# Reviewing a minibinder for a Bifidobacterium helix-turn-helix protein

The target is a helix-turn-helix domain-containing protein from Bifidobacterium, and the sequence used here may be a single domain of it.

Target sequence: MTVRNRNNARNSIDRPVMVKIGGIIKQLRKSLTDVNPPTREGFINAGSDLGLPADWITEKSLANIENGLNMPSLRTLYNLSIALQTDTTDLFVKISRAFLNDDKRKPTNGQTKQ

The starting design, a 70-residue minibinder: SSSDDDDDDDDDDTATLTDEEYDRYYNNNRNDKAGADPEVVRRHLRRVLELYDAGDPAGASAAIAAALAS

Predicted complex (target, then binder):
């Protein structure tokens, strides 16, 4: 096999993208102004008020995703789009851009004008 | 400003974890229903993004629906 054994490094390869995705989700959650209390628990409860199942995510699972410790499933991303009150396709596209399929997508010191 | 909150506003810097600490969290999360294998997620989202960037947002939406059904 010419492919380097990446079992030890697989988490390291995925870690940067998982951190980016978690940061996107956390920033969107914290930007909501109608979550009371403004905590993960309050956000999860607000999602249930918007129609999500009562156990659609646990506070621990959300914290792990936001901290880059877990990759959200597509079902979780869909549910997050509802709780984040954002278009599902827009969220999926935004998350898709965080993957390293274009390794030049990192923001730089603003000189590229995005 | 949130010392007693479980809303970990200041802990998104996971870059400070050692590889062993990160692996421990990652392995503990493998049974978490909210999560999935990053390669599976990447493959589906790449398809969504390709359709969206080709000017086919309806196709991107359909790809999302198909991925959720599978």
């Amino acid at each position: 096999m010419t492919v380097r054994n990446r079992n030890n490094a697989r988490n390291s390869i995925d870690r940067p993208v998982m951190v980016k995705i978690g940061g996107i989700i956390k920033q969107l959650r914290k930007s909501l102004t109608d979550v009371n209390p403004p905590t993960r628990e309050g956000f999860i409860n607000a999602g249930s008020d918007l129609g999500l199942p009562a156990d659609w995510i646990t506070e621990k699972s959300l914290a792990n995703i936001e901290n880059g410790l877990n990759m959200p499933s597509l079902r979780t991303l869909y549910n997050l789009s509802i709780a984040l009150q954002t278009d599902t396709t827009d969220l999926f596209v935004k998350i898709s851009r965080a993957f390293l399929n274009d390794d030049k997508r990192k923001p730089t010191n603003g000189q590229t004008k995005q | 400003s949130s010392s007693d909150d479980d809303d970990d506003d200041d802990d998104d810097d996971t870059a400070t974890l050692t590889d062993e600490e990160y692996d421990r969290y990652y392995n503990n999360n493998r049974n978490d229903k909210a999560g999935a294998d990053p390669e599976v997620v990447r493959r589906h989202l790449r398809r969504v993004l390709e359709l969206y960037d080709a000017g086919d947002p309806a196709g991107a939406s359909a790809a999302i629906a198909a991925a959720l059904a599978s």

The site centres on the target loop from G68 to S73 and the helices around it. On one side lie target residues N11, R15 and M18, which face binder helix 2. On the other, target residues L74, F92, I95 and F99 form a hydrophobic surface under binder helix 3.

All structures and changes in binding described here come from a computational model, and none has been measured. Each step starts from the best design so far and is compared with it.

## The central loop and the helices around it

Step 1 makes three substitutions: D10Y in helix 1, A36Q in the central loop before helix 3, and R46L in helix 3. Binder D10 and R46 have no lasting contact with the target, while A36 pairs its backbone with that of target M71 and rests against S73. Following these changes, the complex is predicted to be more stable, and all three are carried forward.

The binder shifts, and Q36 lies against target S73 and L74, hydrogen bonding to the L74 backbone. Y10 only grazes target K30, P38 and T39, as L46 does S96, F99 and L100. Binder T14 loses its hydrogen bonds to target R15 and N67. The glutamine is a plausible contributor, but this step cannot separate the three.

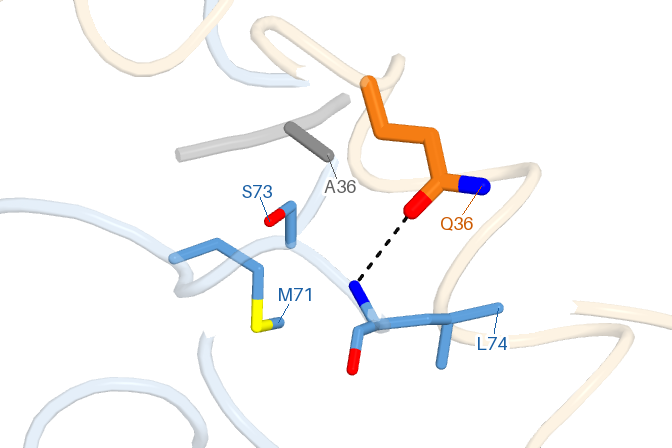
A36Q beside target M71, S73 and L74, with the old side chain in gray, the new one in orange and target residues in blue. Each close-up shows one of several predicted models, with close polar atoms joined by dashes; only those that persist from model to model count as bonds in the text.

Step 2 combines L17D, in the loop after helix 1, with E21D in helix 2 and L46M in helix 3. Binder L17 rests on target N64, E21 forms a salt bridge with target K60, and L46 skims the target around F99. The modelled effect is to leave affinity about where it was, so the set is not kept.

In a shifted pose, M46 settles onto target S96 and F99, but D17 has no stable partner and the shorter D21 hardly reaches K60. Gains and losses may cancel.

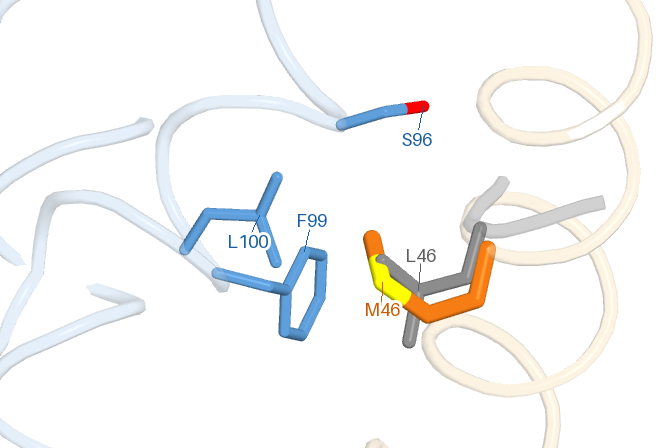
L46M with target S96, F99 and L100.

Step 3 tries Q36L, replacing the loop glutamine that touches target S73 and L74 and bonds to the L74 backbone. With Q36L, the binder's predicted hold on the target loosens, and the glutamine stays.

The pose moves and L36 finds no consistent contact. Leucine's side chain cannot form hydrogen bonds, which suggests that this position benefits more from an amide that can reach the target backbone than from hydrophobic bulk.

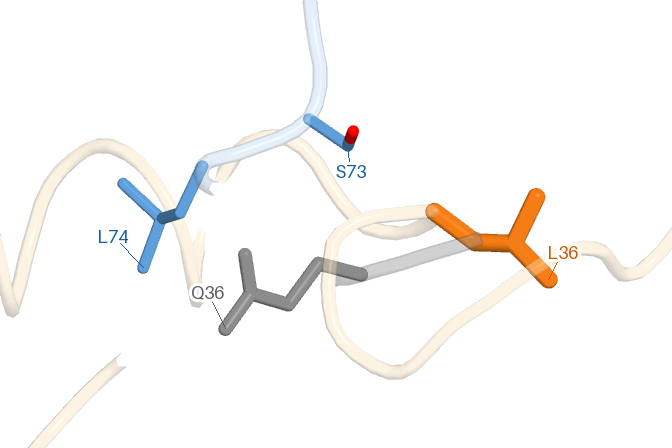
Q36L next to target S73 and L74.

Step 4 makes Y26V in helix 2. The tyrosine lay on target M18 in the starting design but now has no regular contact. Following Y26V, the computed complex is more stable, and this becomes the best design so far.

The binder repositions, with V26 against target L69. Binder T14 also packs against L69 and regains its hydrogen bonds to target R15 and the N67 backbone. A compact hydrophobic side chain probably lets this part of the binder sit more snugly around L69 than the large ring does.

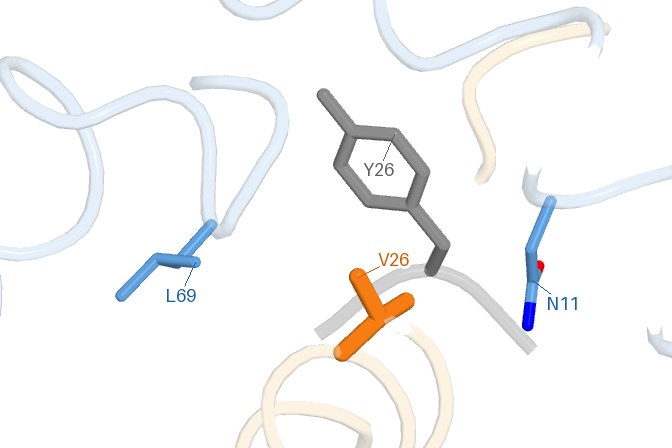
Y26V near target N11 and L69, with the old binder superimposed on the new pose.

## The acidic N-terminus, the approach to helix 3 and the R15 patch

Step 5 places D7Y in the binder's acidic N-terminal stretch, where the aspartate holds no steady contact. In the model, D7Y leaves affinity essentially unchanged, and it is not adopted.

Y7 merely brushes target T39. An aromatic ring probably offers little without a surface to bury it against.

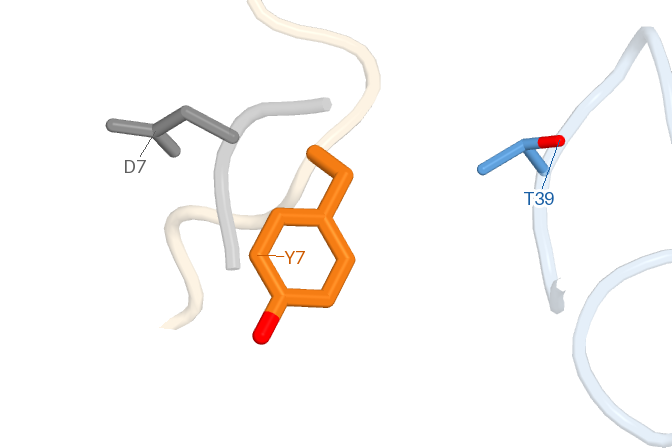
D7Y and target T39.

Step 6 makes D37W in the loop just before helix 3, at another aspartate with no lasting target contact. With D37W, the predicted hold loosens sharply, and the substitution is discarded.

Locally the tryptophan looks attractive: it lies against target M71, P72, I95 and F99 and hydrogen bonds to the P72 backbone. However, the binder moves, and its T14 loses the contacts with target R15, N67 and L69. The ring may act as a wedge that disturbs the fit elsewhere. An aspartate in this place could also cap the start of helix 3, a role tryptophan fills poorly.

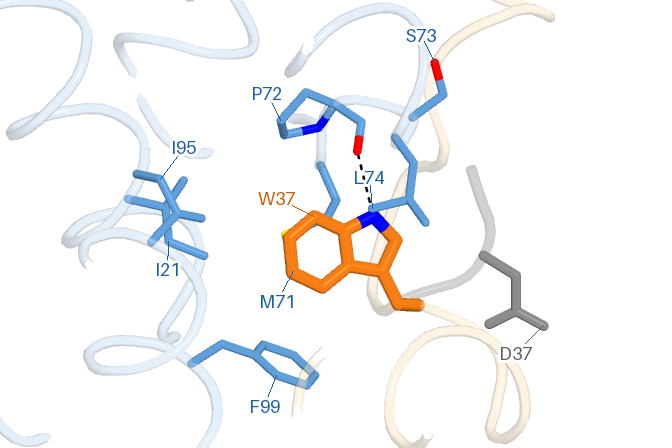
D37W among target M71, P72, S73, L74, I95 and F99.

Step 7 tries Y22R in helix 2. The tyrosine lies across target N11, R15 and L69 and hydrogen bonds to the G68 backbone. Following Y22R, the complex is expected to be less stable, so Y22 remains.

R22 still touches L69, but it loses the G68 bond and brings a positive charge close to target R15. The pose shifts, and binder T14 again loses its contacts. Charge repulsion and the loss of a flat ring against R15 are both likely costs.

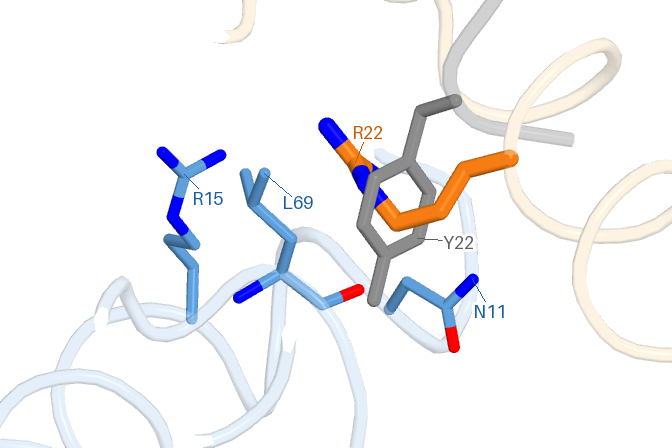
Y22R with target N11, R15 and L69, the old binder overlaid on the new pose.

Step 8 makes N27E further along helix 2, where the asparagine only just reaches target N11. N27E leaves predicted affinity much the same and is not kept.

E27 has no stable contact, and binder D23 loses its hydrogen bond to N11. The position seems too peripheral for the added charge to help.

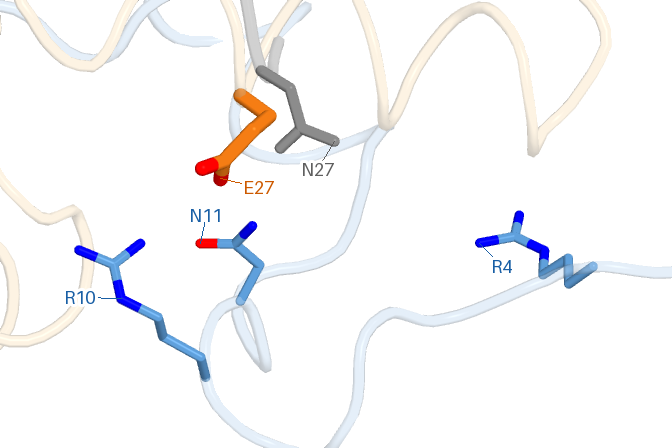
N27E with target R4, R10 and N11.

## The hydrophobic face and the flank of helix 2

Step 9 trims helix 3 with V41A, at a valine that sits on target M71. With V41A, the modelled hold loosens, and the valine is retained.

A41 touches target L74 instead, the binder slides, and its T14 comes away from target R15, N67 and L69. Alanine is probably too small to maintain the packing on M71 that helps set the pose.

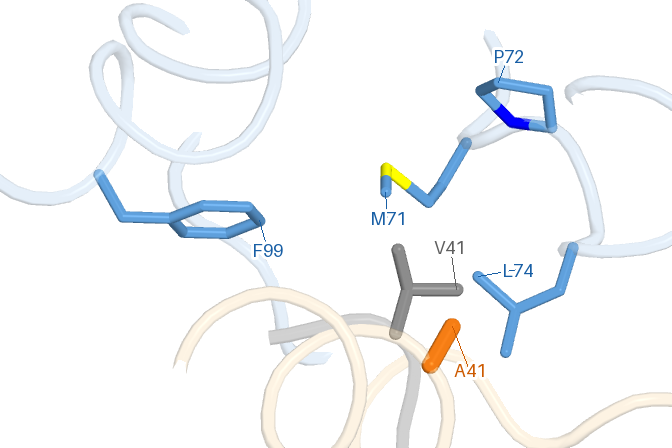
V41A with target M71, P72, L74 and F99.

Step 10 makes D23L in helix 2, replacing an aspartate that hydrogen bonds to target N11. Following D23L, the predicted complex is about equally stable, and the best design so far stands.

L23 packs against the same asparagine. Either polar or nonpolar contact appears acceptable at this edge of the site.

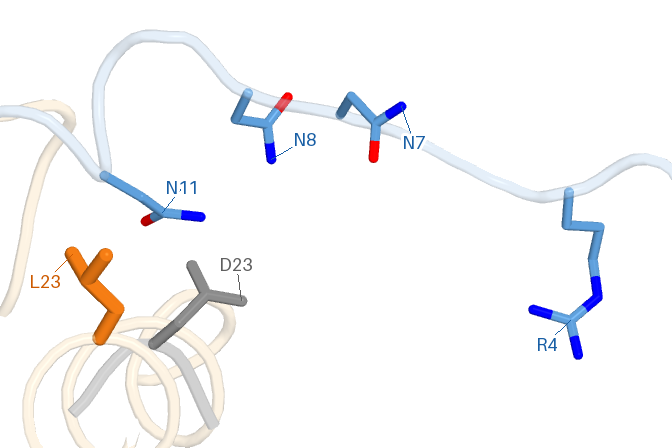
D23L with target R4, N7, N8 and N11.

Step 11 combines E20Y and Y25F in helix 2 with L68F in helix 4. Binder E20 has no regular target contact, Y25 rests on target L69, and L68 sits among target L74, R75 and Y78. Together the substitutions lower computed affinity, and none is carried forward.

Y20 finds no partner, while F25 and F68 keep their predecessors' neighbours. The contacts do not explain the loss, and it cannot be assigned to any one substitution.

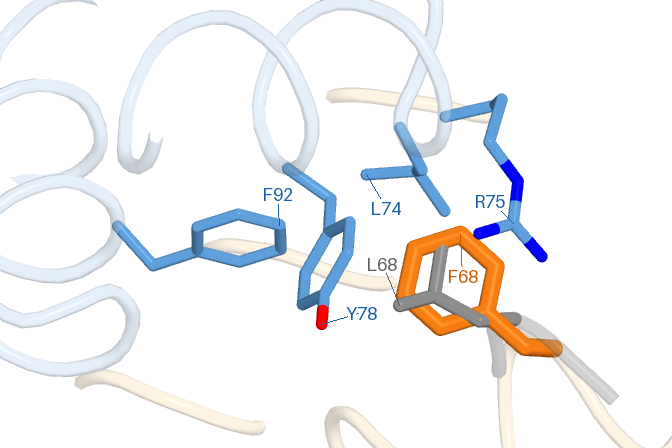
L68F with target L74, R75, Y78 and F92.

Step 12 enlarges a ring in helix 3 with Y52W, where the tyrosine covers target T89 and V93. With Y52W, the predicted hold is roughly unchanged, so the tyrosine stays.

W52 covers the same residues, suggesting that tyrosine already supplies the useful aromatic surface.

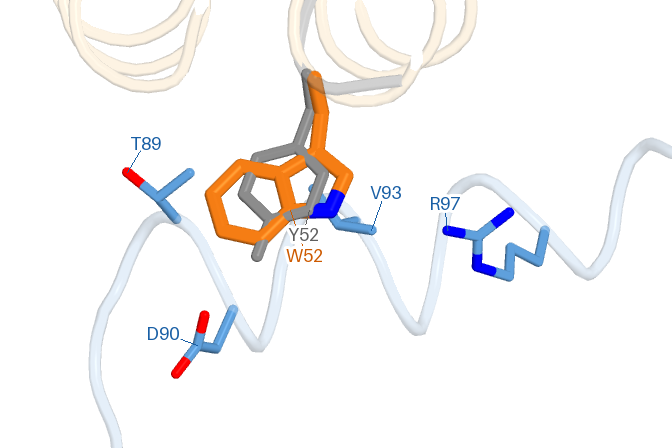
Y52W with target T89, D90, V93 and R97.

Step 13 returns to the helix 3 valine on target M71 with V41I. Following V41I, the modelled complex is about as stable as before, and the substitution is left out.

I41 keeps M71 and extends to target S73, L74 and F99. Taken with V41A, this suggests that the position needs a branched hydrophobic side chain, but that valine is large enough.

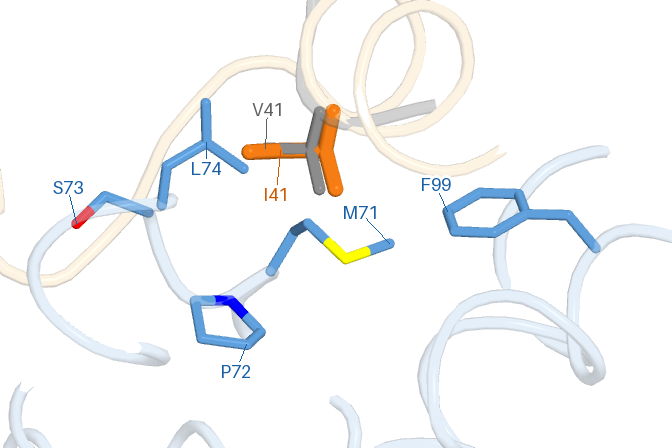
V41I with target M71, P72, S73, L74 and F99.

Step 14 makes L45F in the middle of helix 3. The leucine is surrounded by target L74, L77, F92, I95, S96 and F99, and its backbone hydrogen bonds to S96. The model predicts that L45F lowers affinity, and the leucine is kept.

F45 retains all those contacts, so they give no direct explanation. A larger, rigid ring may fit less comfortably in a pocket that leucine already fills.

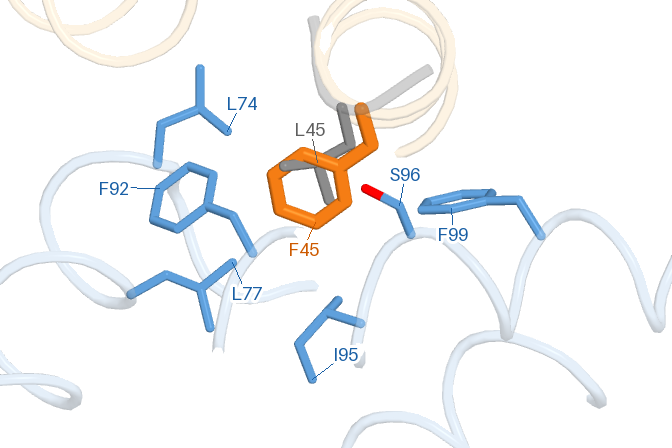
L45F surrounded by target L74, L77, F92, I95, S96 and F99.

Step 15 tries D53E in helix 3, lengthening the acid that forms a salt bridge with target R97. With D53E, the expected hold barely changes, and D53 remains.

E53 makes the same salt bridge, although binder L45 loses its backbone bond to target S96. The arginine is probably flexible enough to meet either acid.

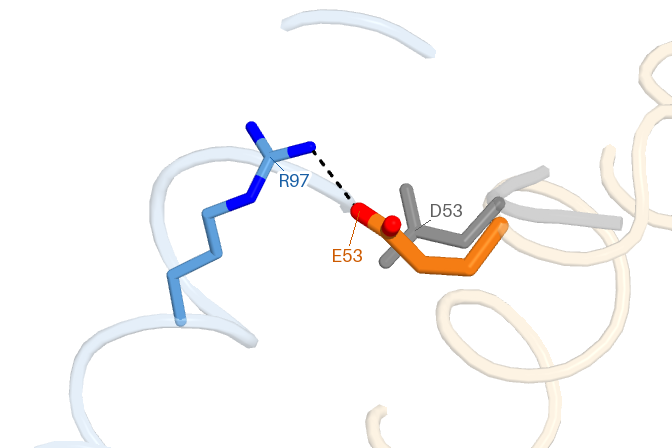
D53E facing target R97.

## Contacts around target R15, L74 and F92

Step 16 introduces Y22R and D23R in helix 2 and H44K in helix 3. Binder Y22 contacts target N11, R15, L69 and the G68 backbone, D23 bonds to target N11, and H44 leans on target L74. Following these substitutions, the complex is predicted to be less stable, and the set is dropped.

K44 still touches L74, R23 has no lasting contact, and R22 again puts a like charge beside R15. Binder T14 and L17 both lose their backbone bonds to that arginine. Y22R is unfavorable alone in step 7 and could account for the result, leaving the effects of the other two unresolved.

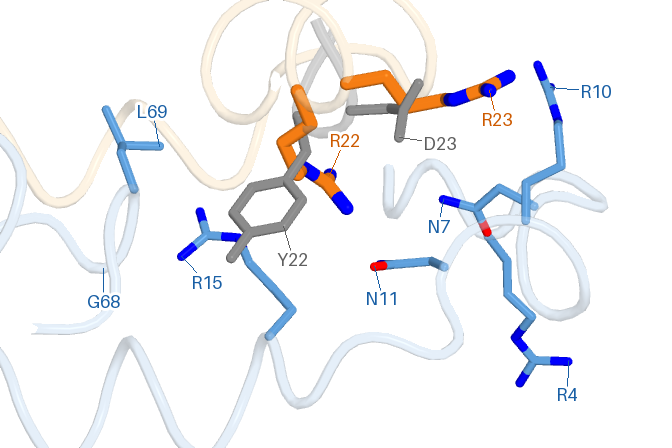
Y22R and D23R with target N11, R15, G68 and L69.

Step 17 makes I64V in helix 4, where the isoleucine lies against target T88, T89 and F92. I64V keeps modelled affinity about level and is not adopted.

V64 gives up T88 but holds T89 and F92, while binder V48 meets F92 and binder S61 hydrogen bonds to T89. These adjustments may compensate for the missing methyl group.

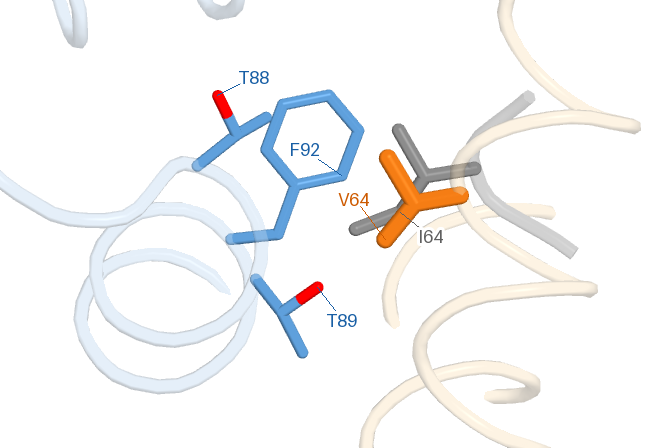
I64V with target T88, T89 and F92.

Step 18 makes Y22W in helix 2, replacing the tyrosine that spans target N11, R15 and L69 and bonds to the G68 backbone. With Y22W, the predicted hold tightens, and the tryptophan is kept.

W22 preserves the G68 bond and the packing on R15, and reaches target M18 in place of N11 and L69. Binder Y10 now touches target A63 and hydrogen bonds to N64, while binder T14 exchanges its earlier hydrogen bonds for one to the target N67 side chain. The broader ring probably suits the arginine and methionine together, and its NH can serve as a hydrogen bond donor, as the tyrosine hydroxyl can.

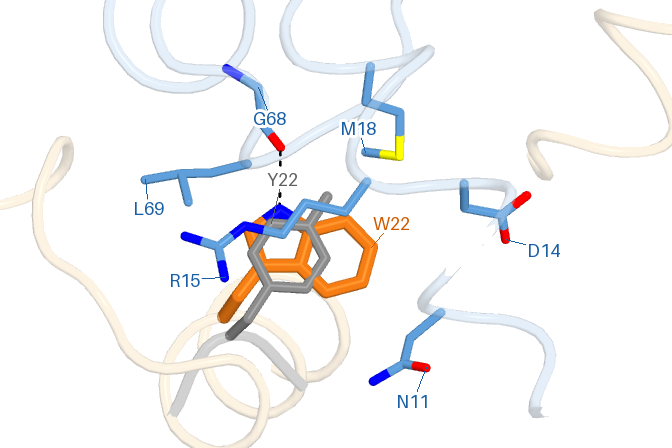
Y22W with target N11, R15, M18, G68 and L69.

## What the target asks of a binder

The best design overall carries D10Y, Y22W, Y26V, A36Q and R46L. It is predicted to bind far better than the starting design, and its interface is modelled with confidence.

Final sequence: SSSDDDDDDYDDDTATLTDEEWDRYVNNNRNDKAGQDPEVVRRHLLRVLELYDAGDPAGASAAIAAALAS

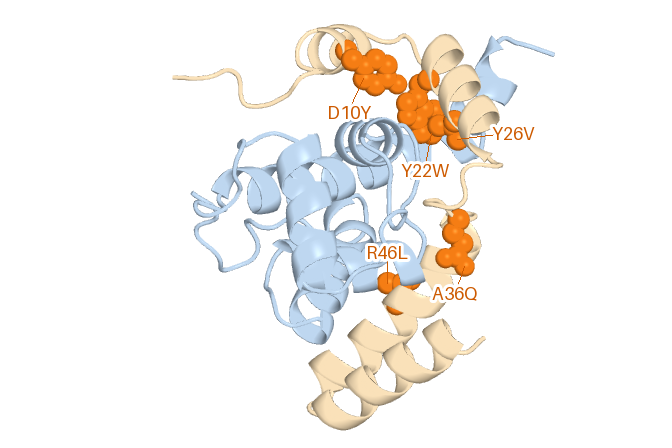
The whole final complex, with the target in pale blue, the binder in pale orange and side chains that differ from the start as orange spheres.

Around target R15 and L69, the predictions favor an aromatic hydrogen bond donor at binder position 22, with tryptophan ahead of tyrosine, and a compact hydrophobic residue such as valine at 26. Binder Y10 and T14 extend this patch to target N64 and N67, though neither is tested alone. The binder's central loop follows the target backbone from M71 to L74, and glutamine is preferred to leucine at binder position 36.

On the hydrophobic face, the predictions favor valine or isoleucine at binder position 41 and leucine at 45. There is latitude toward the edge, where the binder does about equally well with tyrosine or tryptophan at 52, isoleucine or valine at 64, and either acid at 53 opposite target R97.

The changes to avoid in the binder, on this computed evidence, are arginine at 22 beside target R15, alanine at 41, phenylalanine at 45 and especially tryptophan at 37. Added local contact does not reliably improve predicted binding here, so each substitution is best judged by how the whole binder sits afterward.